Designing a minibinder against a Bacillota DNA-binding protein

Target, a DNA-binding protein from Bacillota (possibly a single domain): MKYLSTTQAAERWGLSARRVAILCEQERIAGAQKAGNNWIIPDDAQKPADARIKSGKYIKAKEEDAQ

Starting binder: SKLARRFRIQLENNPDSITVGDVEDNVEDLAEAARTDRKEAREAIEELGRAILESYRRHGKDPELRARYMAIFRRFEAIRRAVYQ

Computed backbone of the complex, before any changes:
């Protein structure tokens, strides 16, 4: 399986690498794993989309403002 | 430029999935460019504006997100004024 860095995923998705790292920390990118101090992301991972989840389970961290 | 390309990719690759958080983050990078590289900001701002509107069109009816979109619009307009001053 091929993996992307946060920079490579950011380029694919039109985001900053900072945003991609936040999404990884929030467990919103399936298969993303921390390898040492860096994230690795499956090259077939989907960009997280807006989920209209009203429960706290999806939107729960203090900076969990993405949805 | 680099920001213009990023914002164009955001709009072209995943227009239906541009979340409020995605555009909030990109607005901050545009704001930084407006202070440090005004030409870069001028080249990128209209693509981000389109991405914000597409995100709002898709998700702006959600009352939990509406206030965040209004704050985005206010900040974007302030940046726009600074960029075209």
């Amino acid at each position: 399986m091929k993996y992307l860095s946060t920079t490579q995923a950011a380029e694919r998705w039109g985001l900053s690498a900072r945003r991609v790292a936040i999404l990884c920390e929030q467990e919103r990118i399936a298969g993303a794993q921390k390898a040492g101090n860096n994230w690795i992301i499956p090259d077939d991972a989907q960009k997280p989309a807006d989920a209209r989840i009203k429960s706290g389970k999806y939107i729960k961290a203090k900076e969990e403002d993405a949805q | 430029s680099k920001l213009a390309r990023r914002f164009r990719i955001q709009l072209e690759n995943n227009p239906d999935s541009i979340t409020v958080g995605d555009v909030e983050d990109n607005v901050e990078d545009l704001a930084e460019a407006a202070r440090t590289d005004r030409k870069e900001a001028r080249e990128a701002i209209e693509e981000l504006g389109r991405a914000i509107l597409e995100s709002y069109r898709r998700h702006g009816k959600d009352p939990e997100l509406r206030a965040r979109y209004m704050a985005i619009f206010r900040r974007f307009e302030a940046i726009r004024r600074a960029v075209y001053q």

All structures and changes in binding described here are computed, not measured.

Round 1. P15->K changes a binder loop residue that has no lasting contact with the target. The change appears to boost predicted binding, and it is carried forward. K15 makes no lasting contact either, but the pose shifts: binder D62 now hydrogen-bonds to target Y58, and both D62 and binder E64 pack against that tyrosine. The benefit is probably indirect, with the loss of a rigid proline letting the binder settle differently.

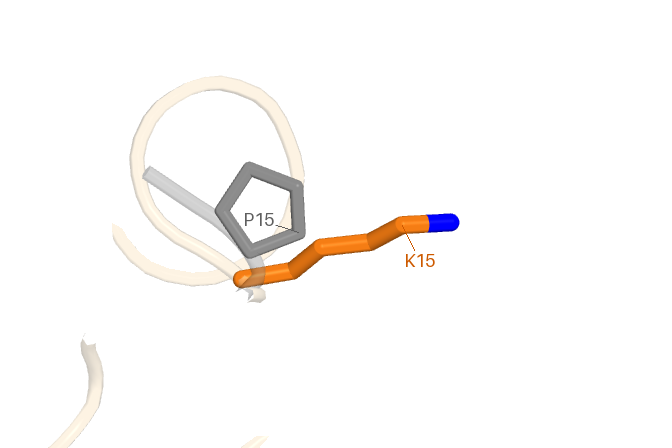
P15->K, with the old side chain gray and the new one orange; target residues, blue in these close-ups, are too distant to appear here. These views use one predicted model apiece and draw its polar contacts as dashes; the description keeps to bonds found in a majority of the models.

Round 2. V20->E puts a charge in binder helix 2, where the valine only grazes target A51. Predicted binding deteriorates sharply, and V20 stays. The glutamate brushes target A51 and R52 without forming a salt bridge. Binder N26 loses its hydrogen bond to the target G14 backbone, and binder D62 leaves Y58. An unpaired charge here may unsettle the wider interface.

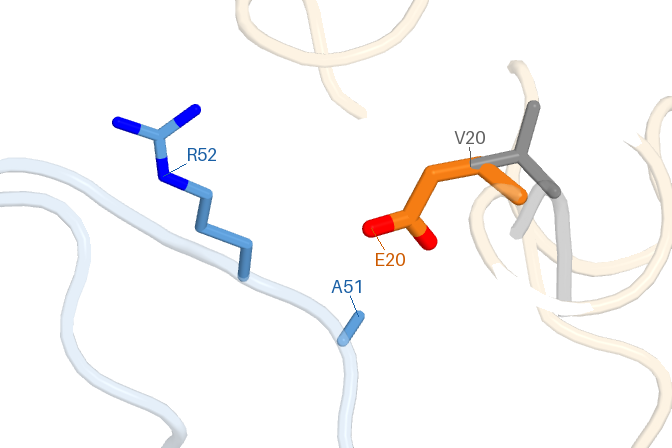
V20->E beside target A51 and R52.

Round 3. D29->N neutralizes a helix 2 aspartate that forms a salt bridge with target R18. This greatly weakens modelled binding and is dropped. N29 merely skims target S16, and binder D62 and E64 lose their hold on Y58. Since asparagine is nearly the same size as aspartate, the negative charge is probably what matters.

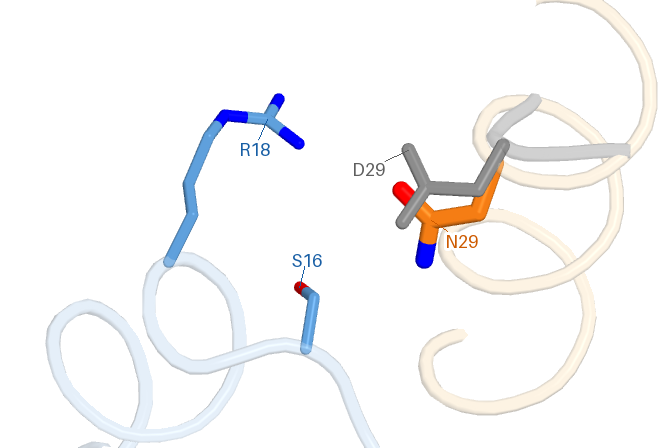
D29->N with target S16 and R18.

Round 4. D25->Q replaces a helix 2 residue that hydrogen-bonds to target S16, forms a salt bridge with R18 and lies against R19. The variant is predicted to bind far more loosely than the best design so far, so D25 stays. No reliable pose emerges. A short, negative side chain likely suits this serine and its neighboring arginines in a way that a longer, neutral one cannot.

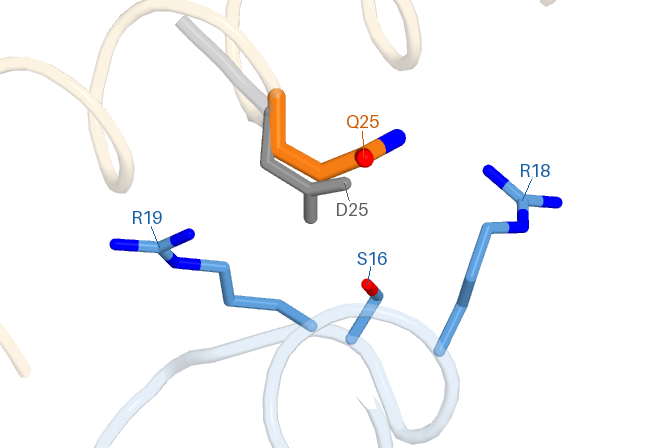
D25->Q with target S16, R18 and R19.

Round 5. L65->E changes a helix 4 leucine that rests against target Y58. The new form is predicted to perform on a par with the best design so far, and it is not adopted. E65 only grazes target A51. Binder E64 leaves Y58 and binder R68 leaves target I59 and A61, while binder N14 gains a hydrogen bond to the target R12 backbone. Either the gain offsets the losses or these helix 4 contacts contribute little.

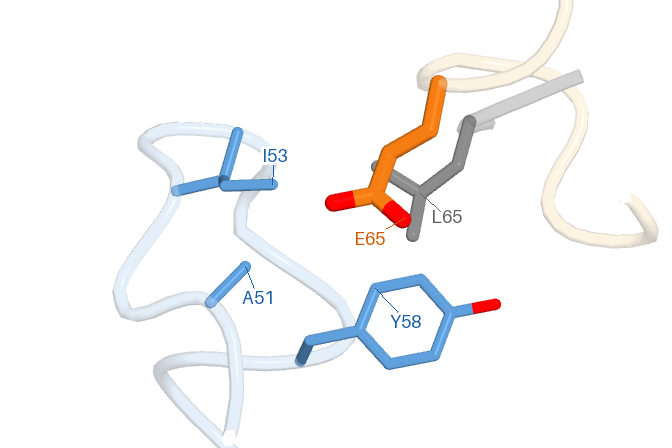
L65->E near target A51, I53 and Y58.

Round 6. I9->W enlarges a helix 1 residue that packs against target G14. Its computed affinity is much lower, and I9 is retained. The model cannot place this variant with confidence. Glycine lets a partner approach the backbone closely, and tryptophan is plausibly too bulky for such a fit.

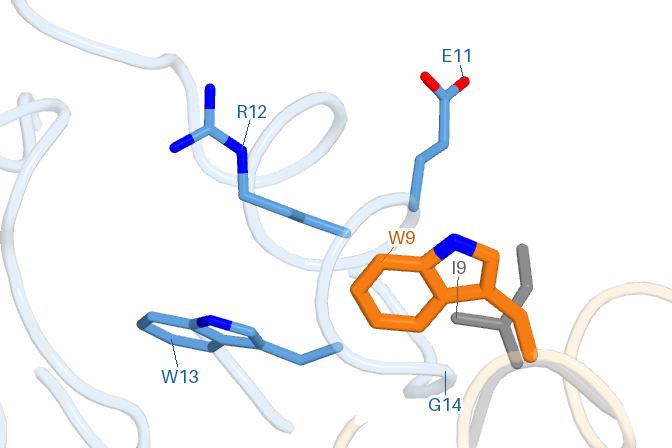
I9->W, overlaid on the earlier pose, with target E11, R12, W13 and G14.

Round 7. R6->E + D62->Y + R68->K alters three binder sites. R6 lies along target G14, L15 and S16. D62 forms a salt bridge with target R52 and both hydrogen-bonds to and packs against Y58. R68 hydrogen-bonds to the target I59 backbone and touches A61. In the model, the combination appears to compromise binding severely, and it is discarded. No dependable pose remains. Replacing the long arginine at position 6 with an acid could be costly, but the effects cannot be separated.

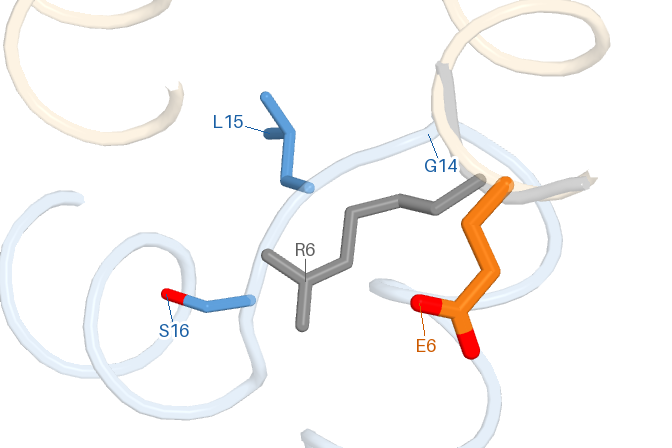
R6->E, overlaid on the earlier pose, with target G14, L15 and S16.

Round 8. T19->Y changes a binder loop residue nestled against target A49 and D50. Predicted binding declines, so the threonine stays. The tyrosine sits against target P48 and A49 instead. Binder N14 gains a hydrogen bond to the target R12 backbone but leaves K47, binder S17 stops packing on A49, and binder D62 loses its hydrogen bond to Y58. The large ring probably disturbs the fit between the binder and target loops.

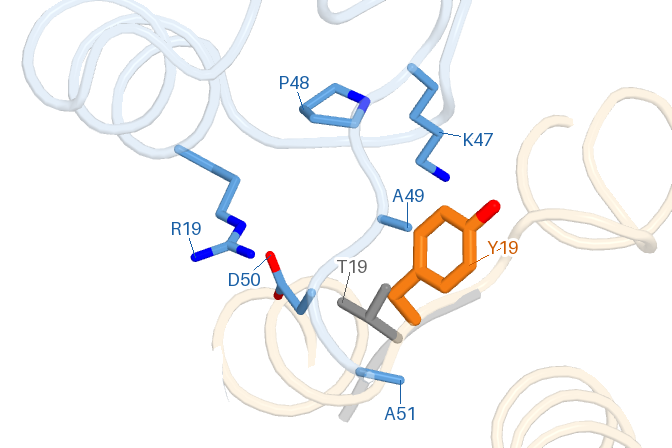
T19->Y with target R19 and the K47 to A51 stretch.

Round 9. Q10->D + V20->L + N26->A changes binder residues that, respectively, pack against target G14, graze A51 and hydrogen-bond to the G14 backbone. Together they weaken modelled binding drastically, and none is kept. The pose becomes uncertain. Alanine cannot supply the side-chain hydrogen bond of N26, and aspartate offers less packing surface than glutamine, so lost contact around G14 is a plausible cause, though no single change can be blamed.

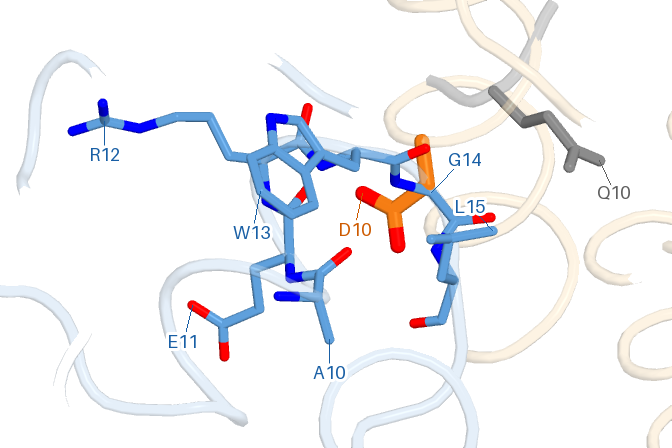
Q10->D, overlaid on the earlier pose, with target A10 through L15.

Round 10. D62->E lengthens the binder loop acid that engages target R52 and Y58. The variant is expected to bind much less tightly than the best design so far and is set aside. E62 finds no stable partner. Binder T19 gains a hydrogen bond to target R19, but binder Q10 and N26 both lose contact with G14. Keeping the charge is evidently not enough, and the cost may lie partly in this distant disturbance.

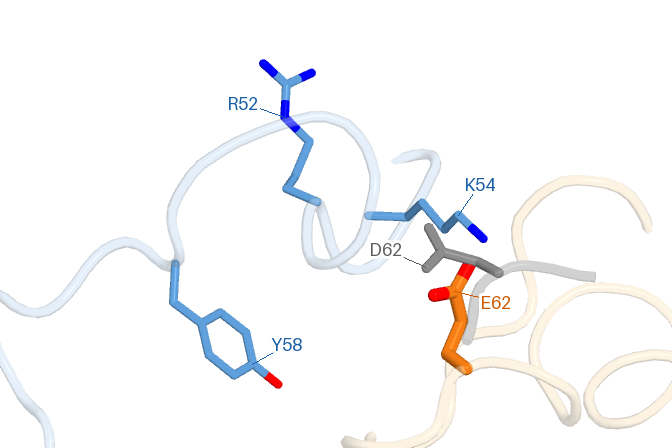
D62->E with target R52, K54 and Y58.

Round 11. S17->N + V20->F + E24->D starts from a binder loop serine that touches target A49 and hydrogen-bonds to K47 through its own backbone. Binder V20 and E24 only skim target A51 and A61, respectively. This form is predicted to perform worse than the best design so far and is not kept. N17 preserves the serine's contacts and adds hydrogen bonds to the target backbone at K47 and P48. However, F20 and D24 make no lasting contact, and binder D62 and L65 leave Y58. The local gain seems outweighed, although S17->N alone is untested.

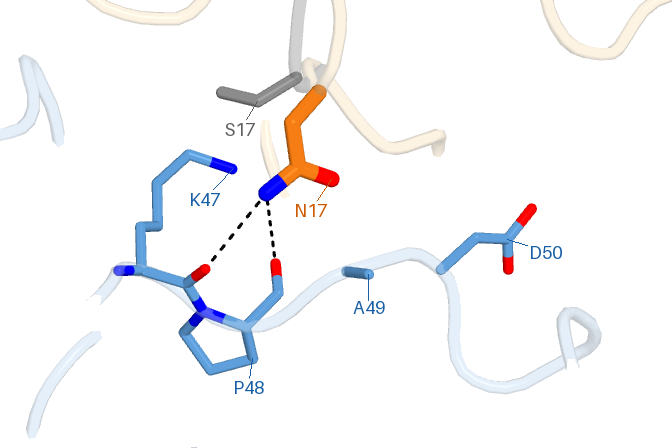
S17->N with target K47, P48, A49 and D50.

Round 12. D25->L puts a hydrophobic side chain in place of the binder aspartate that meets target S16, R18 and R19. Computed affinity falls steeply, and D25 again stays. No trustworthy pose is found. Leucine can form neither the hydrogen bond nor the salt bridge, which likely leaves this polar patch unsatisfied.

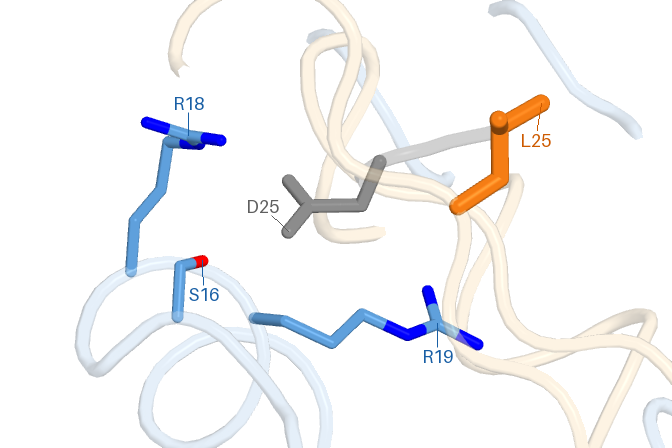
D25->L, overlaid on the earlier pose, with target S16, R18 and R19.

Round 13. Q10->M changes a helix 1 glutamine that packs against target G14. The change appears to strengthen predicted binding, and it joins K15 in the best design so far. M10 keeps the G14 contact, and binder N14 gains a hydrogen bond to the target R12 backbone. That bond also appears in rounds 5 and 8 without a net benefit, so it is probably not the whole explanation. Flexible, nonpolar methionine may simply cover the glycine better than an amide does.

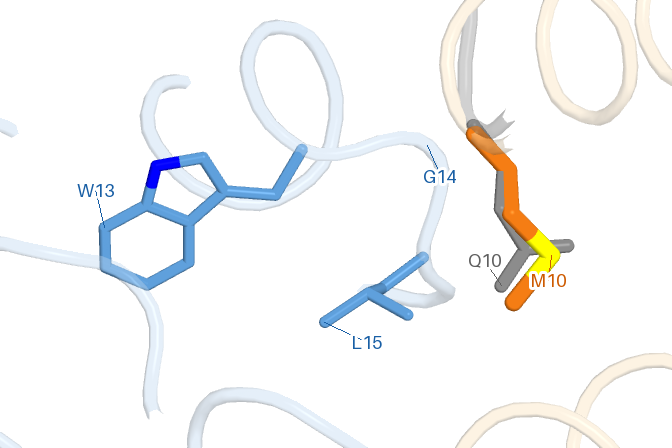
Q10->M with target W13, G14 and L15.

Round 14. G21->P replaces a glycine early in helix 2 that lightly touches target R19 and E64. Modelled binding deteriorates, and G21 is retained. The proline grazes only R19. Salt bridges from binder D62 to target R52 and from binder R68 to target E64 disappear, as does an unfavorable close approach of binder E24 to target E64. The rigid ring may nudge the binder enough to cost more than it relieves.

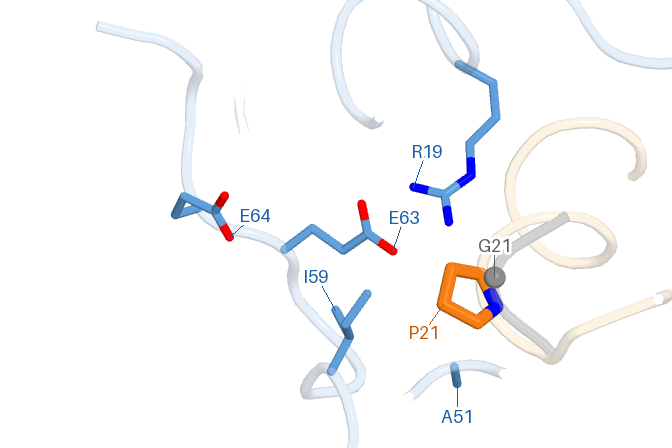
G21->P with target R19, A51, I59, E63 and E64.

Round 15. E28->A trims a helix 2 glutamate with no persistent target contact. It has essentially no effect on predicted binding and is not adopted in this round. The alanine makes no persistent contact either, consistent with a position outside the interface.

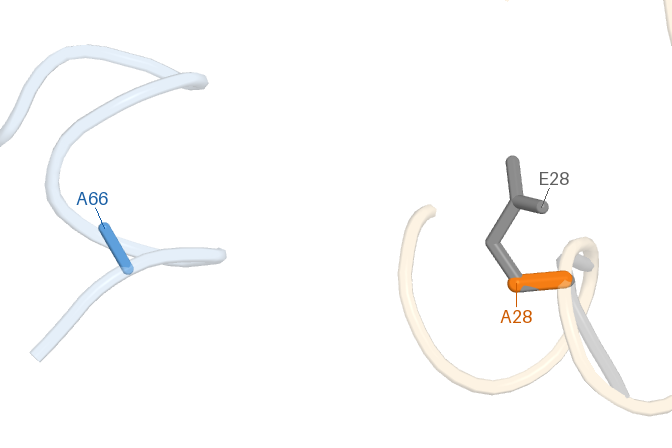
E28->A near target A66.

Round 16. M10->K + N14->A + T19->L alters binder helix 1 and the loop after it. M10 covers target G14, and T19 rests on target A49 and D50. N14 hydrogen-bonds to the target backbone at R12 and W13 and packs against W13 and K47. The variant is predicted to be a far looser binder than the best design so far, and it is dropped. It has no reliable pose. Losing the N14 amide, placing a charge over G14 and enlarging position 19 could each contribute.

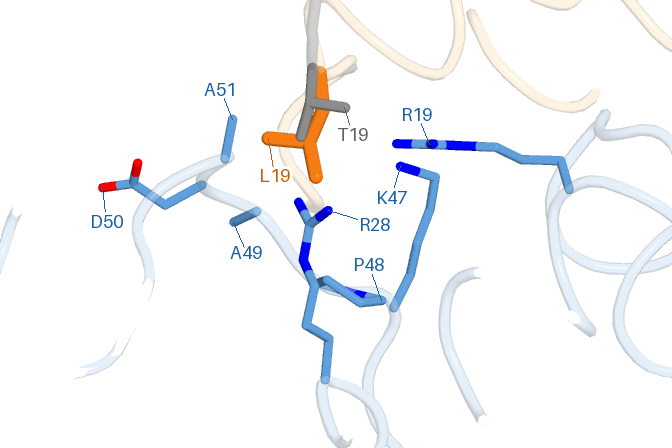
T19->L, overlaid on the earlier pose, with target R19, R28 and K47 through A51.

Round 17. E28->A + E47->Y + D62->V removes three acids from the binder. Neither E28 nor E47, in helix 3, has a lasting target contact, while D62 engages target R52 and Y58. This form is predicted to outperform the best design so far, and all three changes are carried forward. A28 and Y47 stay clear of the target, and V62 just grazes target I53. The binder V20 backbone gains a hydrogen bond to target D50, and binder E24 no longer crowds target E64. Binder E64 leaves Y58, and binder R68 loses its hydrogen bond to the I59 backbone. The D62 contacts are thus dispensable in this setting, and a small rearrangement may explain the gain. E28->A is neutral alone, but the credit cannot be assigned further.

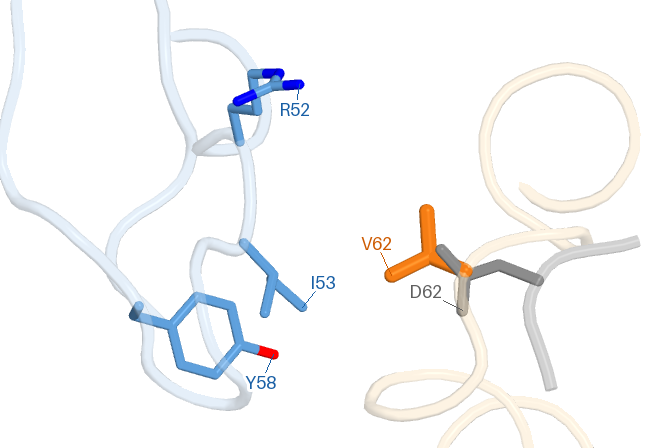
D62->V with target R52, I53 and Y58.

Round 18. D25->Y places an aromatic ring at the binder position that contacts target S16, R18 and R19. Predicted affinity is much lower than that of the best design so far, and the change is rejected. The pose is again unresolved. Like glutamine and leucine, tyrosine is larger than aspartate and uncharged, which suggests that this site needs a compact acid.

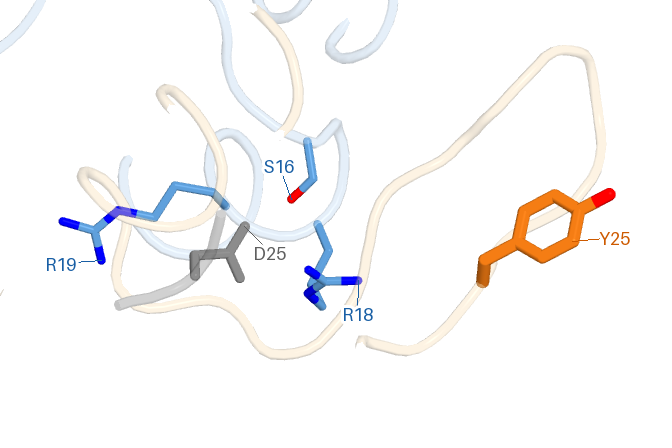
D25->Y, overlaid on the earlier pose, with target S16, R18 and R19.

The best design overall is that of round 17, carrying Q10->M + P15->K + E28->A + E47->Y + D62->V. It has a confidently modelled interface and is predicted to bind far better than the starting binder.

Final binder: SKLARRFRIMLENNKDSITVGDVEDNVADLAEAARTDRKEAREAIEYLGRAILESYRRHGKVPELRARYMAIFRRFEAIRRAVYQ

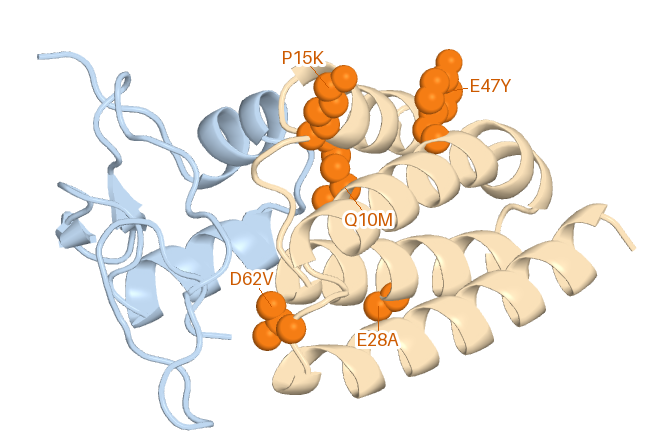
The final complex, with the target pale blue, the binder pale orange and side chains that differ from the start shown as orange spheres.

For this target, the predictions favor acids on binder helix 2 facing the basic patch: D25 with target S16 and R18, D29 with R18, and D22, never varied, with R19 and K47. Around target G14 they favor close packing by binder R6, I9 and M10, with the amides of N14 and N26 hydrogen-bonding to the target backbone. Target K47 to D50 appears suited to the compact binder residues S17, T19 and V20, with S17 and V20 bonding through their backbones. Contacts farther out seem more adaptable: the final design places binder H59 against target D50 and binder E64 and L65 against I53, with no need for Y58. The predictions argue against neutral replacements at binder positions 25 and 29, large rings at 9 and 19, glutamate at 20 or 62, and proline at 21.